The binder covers a largely hydrophobic patch near the N-terminus of a purine nucleoside phosphorylase from Gammaproteobacteria, made of short strands, their adjoining loops and the end of a helix. The binder is a nanobody, numbered sequentially along its chain. Every structure and outcome here is predicted by a model, and none is measured.

Target sequence: MDTLVAKWQVPSEVVAFSTTRQGGVSKAPFASLNLAQHVNDNPLDVVENRKRLTTLLPQAPFWLSQTHSTRVVCVDAQTDVNQLYDADALYTQQVNQPLAIMTADCLPVFVCSKQGDEVAVIHAGWRGLLNGVIENTLNCFKSSQLIAYLGAAIGPQKFEVGDDVKNAFCNKHEGTIRCFQPIDEKPNKYLANIYQLAHIVLEKQGVSSISGGEYCTVTQHDLFFSYRRDGVTGRNAHIIYIAD

Starting nanobody: QVQLQESGGGLVQAGGSLRLSCAASGHTFYLRRMGWFRQAPGKEREFVGAIKLSSGSASYADSVKDRFTISRDNAKNTVYLEMNNLKPEDTAVYYCAARLANFPVVSRPDLYDYWGQGTQVTVSS

Computed backbone of the complex, before any changes:
Amino acid sequence: MDTLVAKWQVPSEVVAFSTTRQGGVSKAPFASLNLAQHVNDNPLDVVENRKRLTTLLPQAPFWLSQTHSTRVVCVDAQTDVNQLYDADALYTQQVNQPLAIMTADCLPVFVCSKQGDEVAVIHAGWRGLLNGVIENTLNCFKSSQLIAYLGAAIGPQKFEVGDDVKNAFCNKHEGTIRCFQPIDEKPNKYLANIYQLAHIVLEKQGVSSISGGEYCTVTQHDLFFSYRRDGVTGRNAHIIYIAD
Amino acid sequence: QVQLQESGGGLVQAGGSLRLSCAASGHTFYLRRMGWFRQAPGKEREFVGAIKLSSGSASYADSVKDRFTISRDNAKNTVYLEMNNLKPEDTAVYYCAARLANFPVVSRPDLYDYWGQGTQVTVSS
């Protein structure tokens, strides 16, 4: 199974990585390592793919039913690990508790405290990013010294959006106009840089150590599922945990 | 981006000792664990041991436990394999490997991102 380990300056106890689309059993259009149960793939193939992923981990990840919301689940000893929560971010202080989110183009964000004793993973589609999913997740942290990594999302050369998205960000966040490039011969359409948008939001929250944002899920077909490119497709997973 | 260079292999009599070195160069800051594997002729590559670079904590295959010791010198980006009480069945090409994450499973070769070219160890009876 191929993994994309986050290259960020964190304590070695913090393990953060993304899956690629390779190393599973799913058939087209989900070939081959689809981890999502809700996209109409063969459910037995998804079970096998998740089993393969779990062989890399101290235990099975905590999964979500993602809704593009701003809700965060703080996983602790009271959390029912068998329940599937409606949320778009996970936080924990527990050692050996992998947290997972899934994407096909939306931005995954890893966050940890500088000490490496608090971790989070965030599903930041443009709606959640605009509406405060990052801010809500950072509010779970006890430390004020945080480190962030921007995982693989749709890149700035492919993320076409309309005026409504551009105006919503520009009204809420000063300086986000530079994240949107007009498209020649497409009035009211822009190429958005979700990495720059997330960078502005994170800096506004006092996060100064931000890395990643080096991928495009649309152009890097061999690595990533992409809804923008393919429509019906699988999902990559983005995993973080504190190793003992 | 990361290159691994083994050294210290050779011919040794049974019961003897040998020390292998593996120097890492390039973009080594992100390395989390280094390990040793070996491959005898006609056999699959097998795990020998691994060391967590941050702590120096080492794990070993049962077949070499108590005879082999892994250590590291982070200032030199080098790990060592000290092999004592060598047996003819220890004869193999020894490979250094490195990985970018501290996954709990240390013995799977497919989880190592970088590999050296190998060094021959021959134990005569």

Each round mutates the running best, initially this nanobody, and is compared with it.

What happens with Y to I at position 30, where the CDR1 tyrosine rests against target K7 and W8? The variant is a far poorer predicted binder, with no reliable pose. A branched aliphatic group probably cannot replace the broad ring against these side chains.

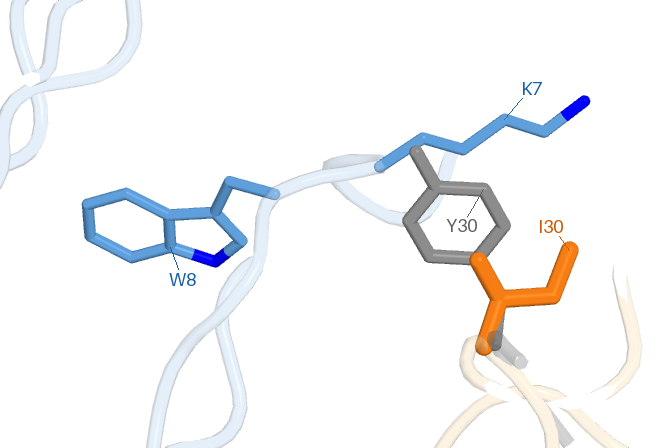
Y to I at position 30 beside target K7 and W8, with the old side chain gray, the new one orange and target residues blue. In every panel, a dashed line is a polar contact in that particular model; the description keeps to bonds found in a majority of the models.

In CDR3, L100 and A101 both lie against target V5. How do L to V at position 100 and A to W at position 101 fare together? The modelled interaction gets much weaker, and the binder's placement becomes uncertain. Valine may fall short or tryptophan may crowd the strand; the pair cannot tell us which.

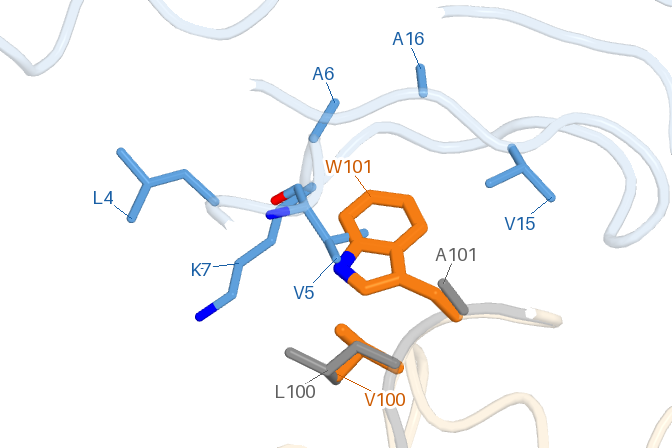
L to V at position 100 and A to W at position 101, overlaid on the earlier pose near target V5 and V15.

Binder R32 hydrogen-bonds to the backbone of target V10 and leans on S12. What does R to K at position 32 do? It is predicted to be strongly deleterious, leaving no dependable pose. Lysine keeps the charge, so arginine's reach and hydrogen-bonding geometry likely matter.

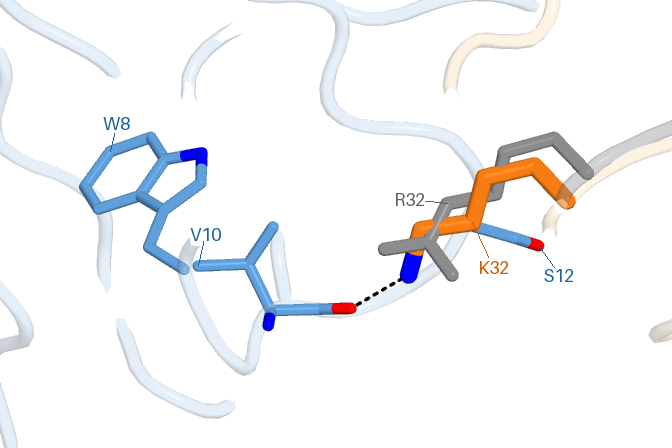
R to K at position 32, with target W8, V10 and S12.

What if Y to W at position 30 accompanies R to E at position 32, changing the contacts with target K7, W8, V10 and S12? The pair is predicted to destabilize the complex severely, and no pose is convincing. Glutamate cannot donate arginine's hydrogen bond, though the larger ring could also be responsible.

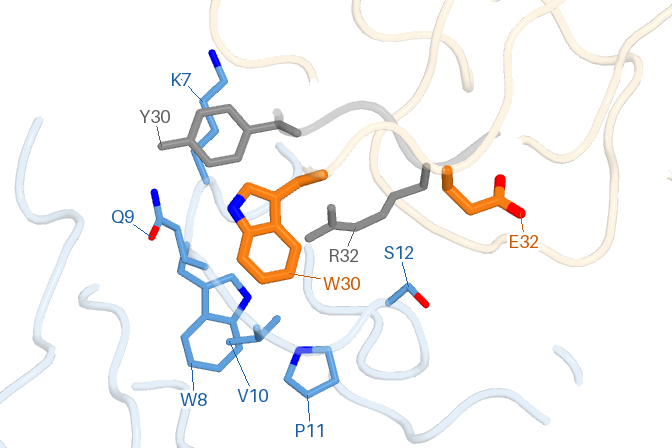
Y to W at position 30 and R to E at position 32, along target K7 through S12.

Against that same target loop, how do Y to M at position 30 and R to W at position 32 compare? This too is a much poorer predicted binder, without a settled placement. Losing either the tyrosine ring or the arginine could account for it.

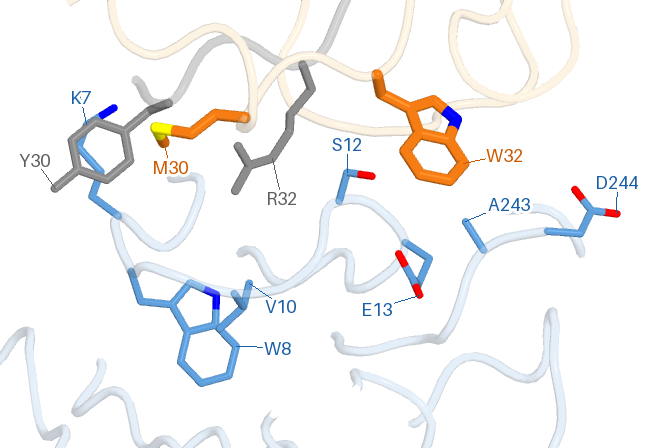
Y to M at position 30 and R to W at position 32, near target K7, W8, V10 and S12.

In CDR2, S54 hydrogen-bonds to target S12. What follows from S to R at position 54? The modelled interaction gets weaker. Arginine only grazes S12, suggesting that a short side chain is better placed to make that bond.

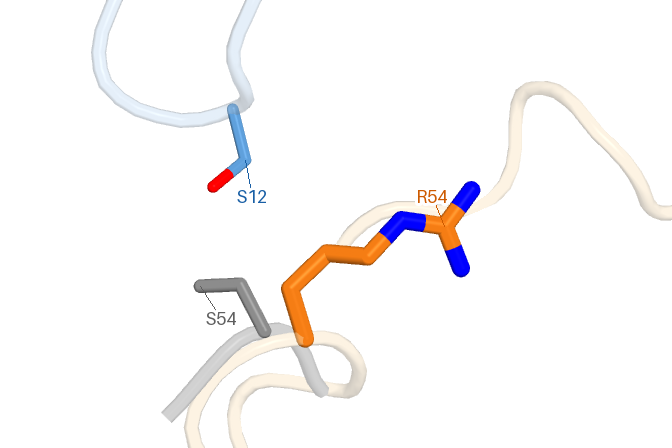
S to R at position 54, beside target S12.

Binder F29 sits against target Q9, while D113 has no consistent contact. What about F to I at position 29 with D to E at position 113? The result is a better predicted binder and becomes the running best. I29 still meets Q9, and the longer E113 brushes target T3 and V5. A ring seems unnecessary at position 29, but neither mutation can be credited alone.

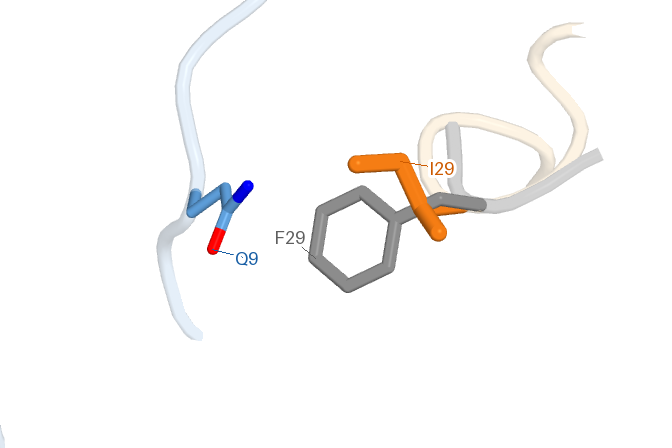
F to I at position 29, beside target Q9.

How does Y to T at position 30 affect the contact with target K7 and W8? It is predicted to be highly deleterious, and the pose becomes unreliable. Threonine retains a hydroxyl but probably offers too little surface to replace the ring.

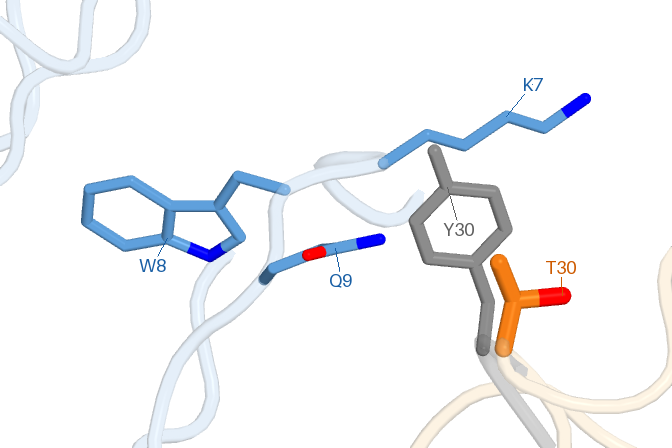
Y to T at position 30, with target K7, W8 and Q9.

Binder V105 makes only glancing contact with target T55. What comes of V to F at position 105? The mutation is predicted to destabilize the complex. Phenylalanine settles against target L56, but a hydrogen bond that the running best makes from binder D110 to the backbone of target M1 disappears. The added bulk may shift CDR3.

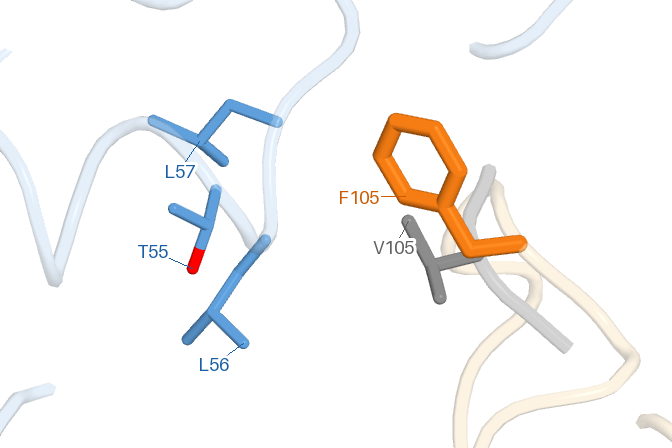
V to F at position 105, near target T55, L56 and L57.

What do S to Y at position 54 and L to K at position 100 do, given that the old residues touch target S12 and V5 respectively? The modelled interaction gets far weaker, with no trustworthy pose. Bulk beside S12, a charge against hydrophobic V5, or both could be the cause.

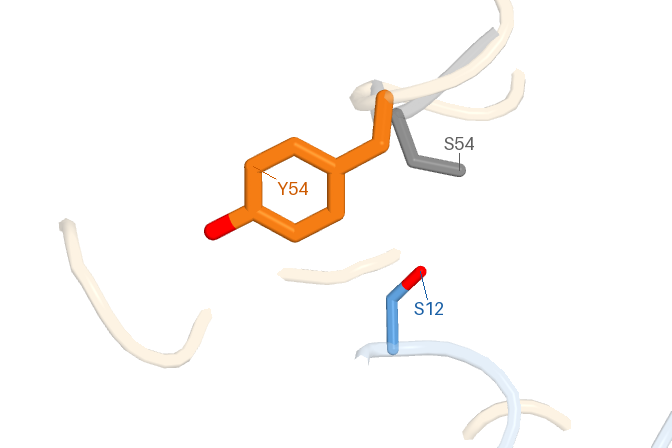
S to Y at position 54, overlaid on the earlier pose beside target S12.

How does R to F at position 32 fare in place of the arginine contacts with target V10 and S12? The variant is a far poorer predicted binder whose position is left in doubt. Phenylalanine has no side-chain donor for the V10 backbone, a likely handicap.

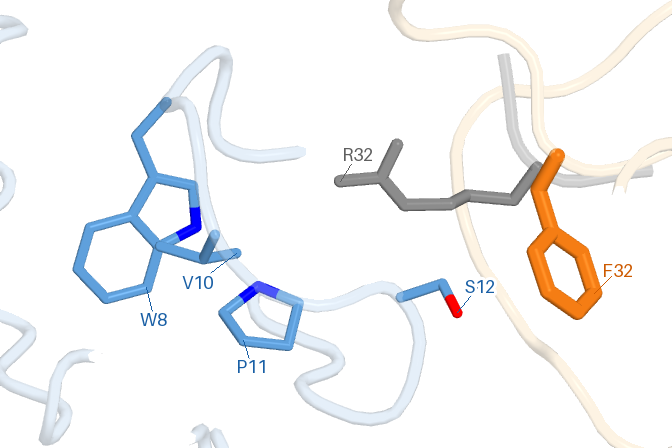
R to F at position 32, with target W8, V10, P11 and S12.

And R to T at position 32, facing the same target residues? This is predicted to destabilize the complex greatly, again without a credible pose. Threonine can donate a hydrogen bond, but is presumably too short to reach.

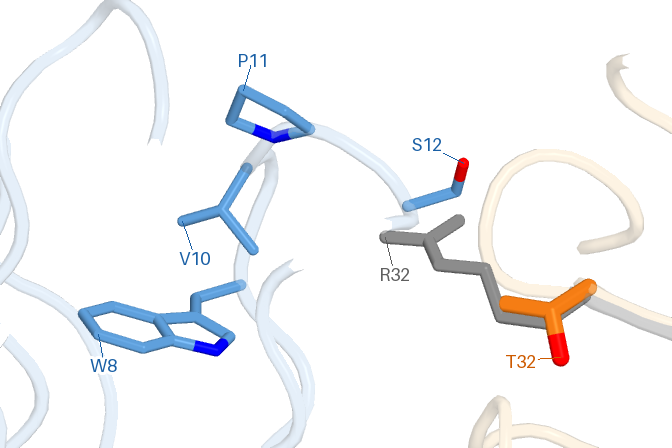
R to T at position 32, with target W8, V10, P11 and S12.

Binder F103 nestles against target V15, F17 and L56. What is the effect of F to W at position 103? It is predicted to be deleterious. Tryptophan keeps those partners and adds target T3, while binder D110 loses its bond to target M1. The larger ring may fit only by displacing its surroundings.

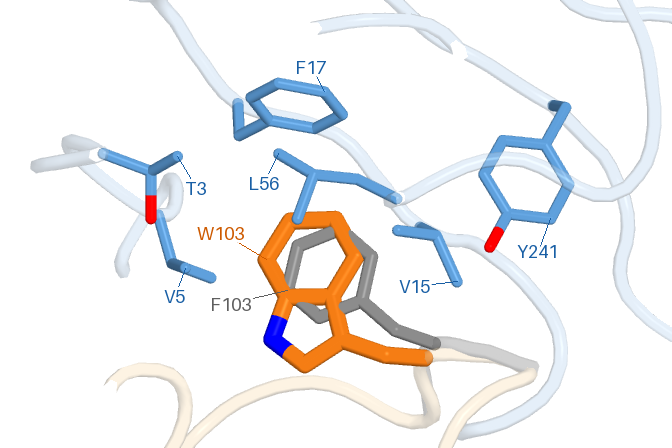
F to W at position 103, among target T3, V5, V15, F17, L56 and Y241.

Binder N102 hydrogen-bonds to the backbone of target S12. Where does N to L at position 102 lead? The modelled interaction gets stronger, and this variant is the new running best. Leucine lies against S12, and its backbone hydrogen-bonds to target Y241. Nonpolar packing and that bond apparently outweigh the loss of asparagine's bond and of the link from binder D110 to target M1.

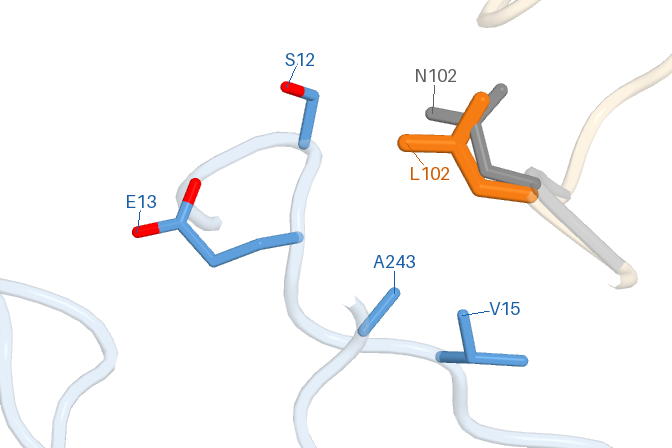
N to L at position 102, near target S12, E13, V15 and A243.

With L102 in place, what does R to A at position 32 do to the contacts with target V10 and S12? The design is a poorer predicted binder, though it retains a pose. Alanine scarcely reaches S12. Elsewhere, binder S54 bonds to target E13, and binder L102 and P104 gain contact with target A243 and L56 respectively. These gains, or the changed background, may soften the loss of arginine.

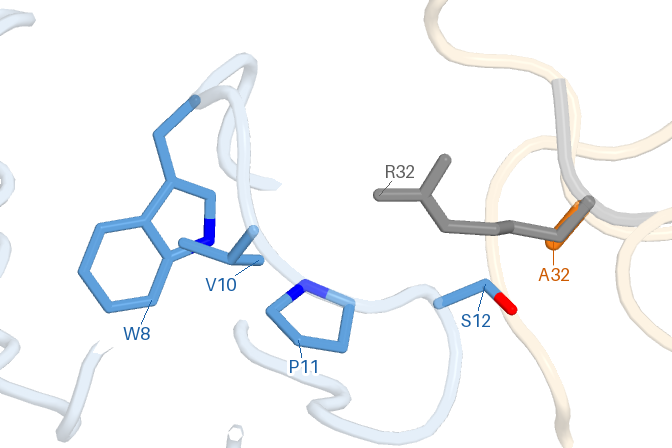
R to A at position 32, with target W8, V10, P11 and S12.

Binder F103 now rests on target F17 and L56, and D110 just skims target M1. How about F to S at position 103 with D to S at position 110? Together they are predicted to be severely deleterious, and no clear pose emerges. Removing the ring from a hydrophobic site is the likelier cause, though neither mutation is tested alone.

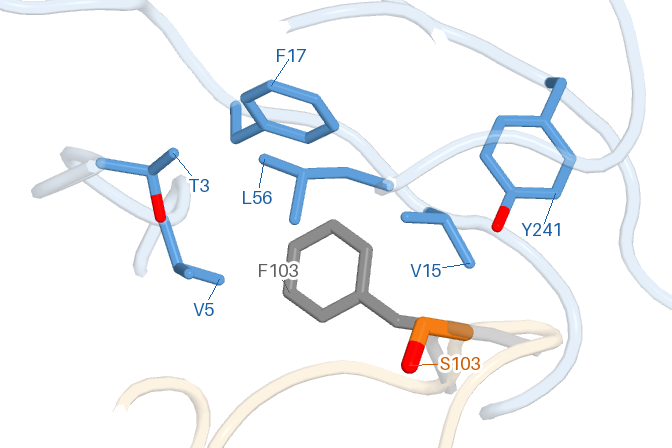
F to S at position 103, among target T3, V5, V15, F17, L56 and Y241.

Binder R99 has no lasting contact with the target. What does R to M at position 99 bring? It is predicted to stabilize the complex and is carried forward. Methionine makes no lasting contact either, but binder P104 regains target L56 and binder D110 again bonds to the backbone of target M1. The effect is probably indirect, perhaps through the shape of CDR3.

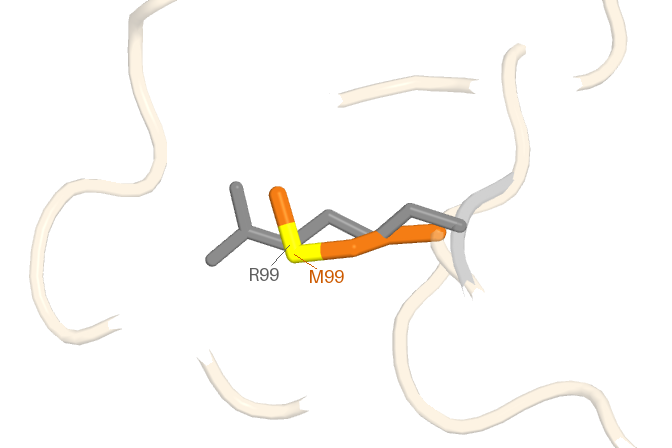
R to M at position 99, with no target residue near enough to draw.

This design, carrying I29, M99, L102 and E113, is the best overall. It is a far better predicted binder than the starting nanobody, and its interface is modelled with confidence.

Final nanobody: QVQLQESGGGLVQAGGSLRLSCAASGHTIYLRRMGWFRQAPGKEREFVGAIKLSSGSASYADSVKDRFTISRDNAKNTVYLEMNNLKPEDTAVYYCAAMLALFPVVSRPDLYEYWGQGTQVTVSS

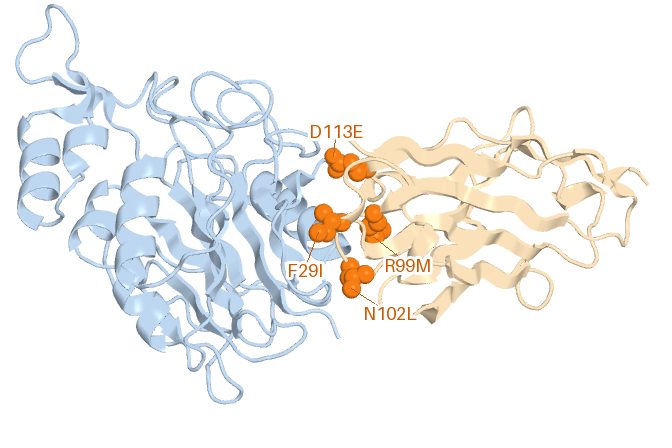
The final complex, with the target pale blue, the binder pale orange and side chains that differ from the start as orange spheres.

For this target, the predictions favor tyrosine at binder position 30, against target K7 and W8, and arginine at position 32, reaching the backbone of target V10. Every variant replacing either is a poorer predicted binder. Position 29 accepts isoleucine against target Q9, and position 54 appears to suit a small polar residue.

In CDR3, the predictions favor well-fitted hydrophobic side chains: leucine at 102 against target S12, phenylalanine at 103 against target V5, F17 and L56, and methionine at 99 behind the interface. Binder L100 and A101 cover target V5, though they are only changed in pairs of mutations. Binder P104 and L111, which meet target L56, go untested. So do the polar links from binder K52 to target E13 and binder R108 to target T55.

The models argue against replacing Y30 or R32, even with similar chemistry, and against extra bulk at binder positions 54, 103 and 105. Touching more of this target does not by itself make a better predicted binder.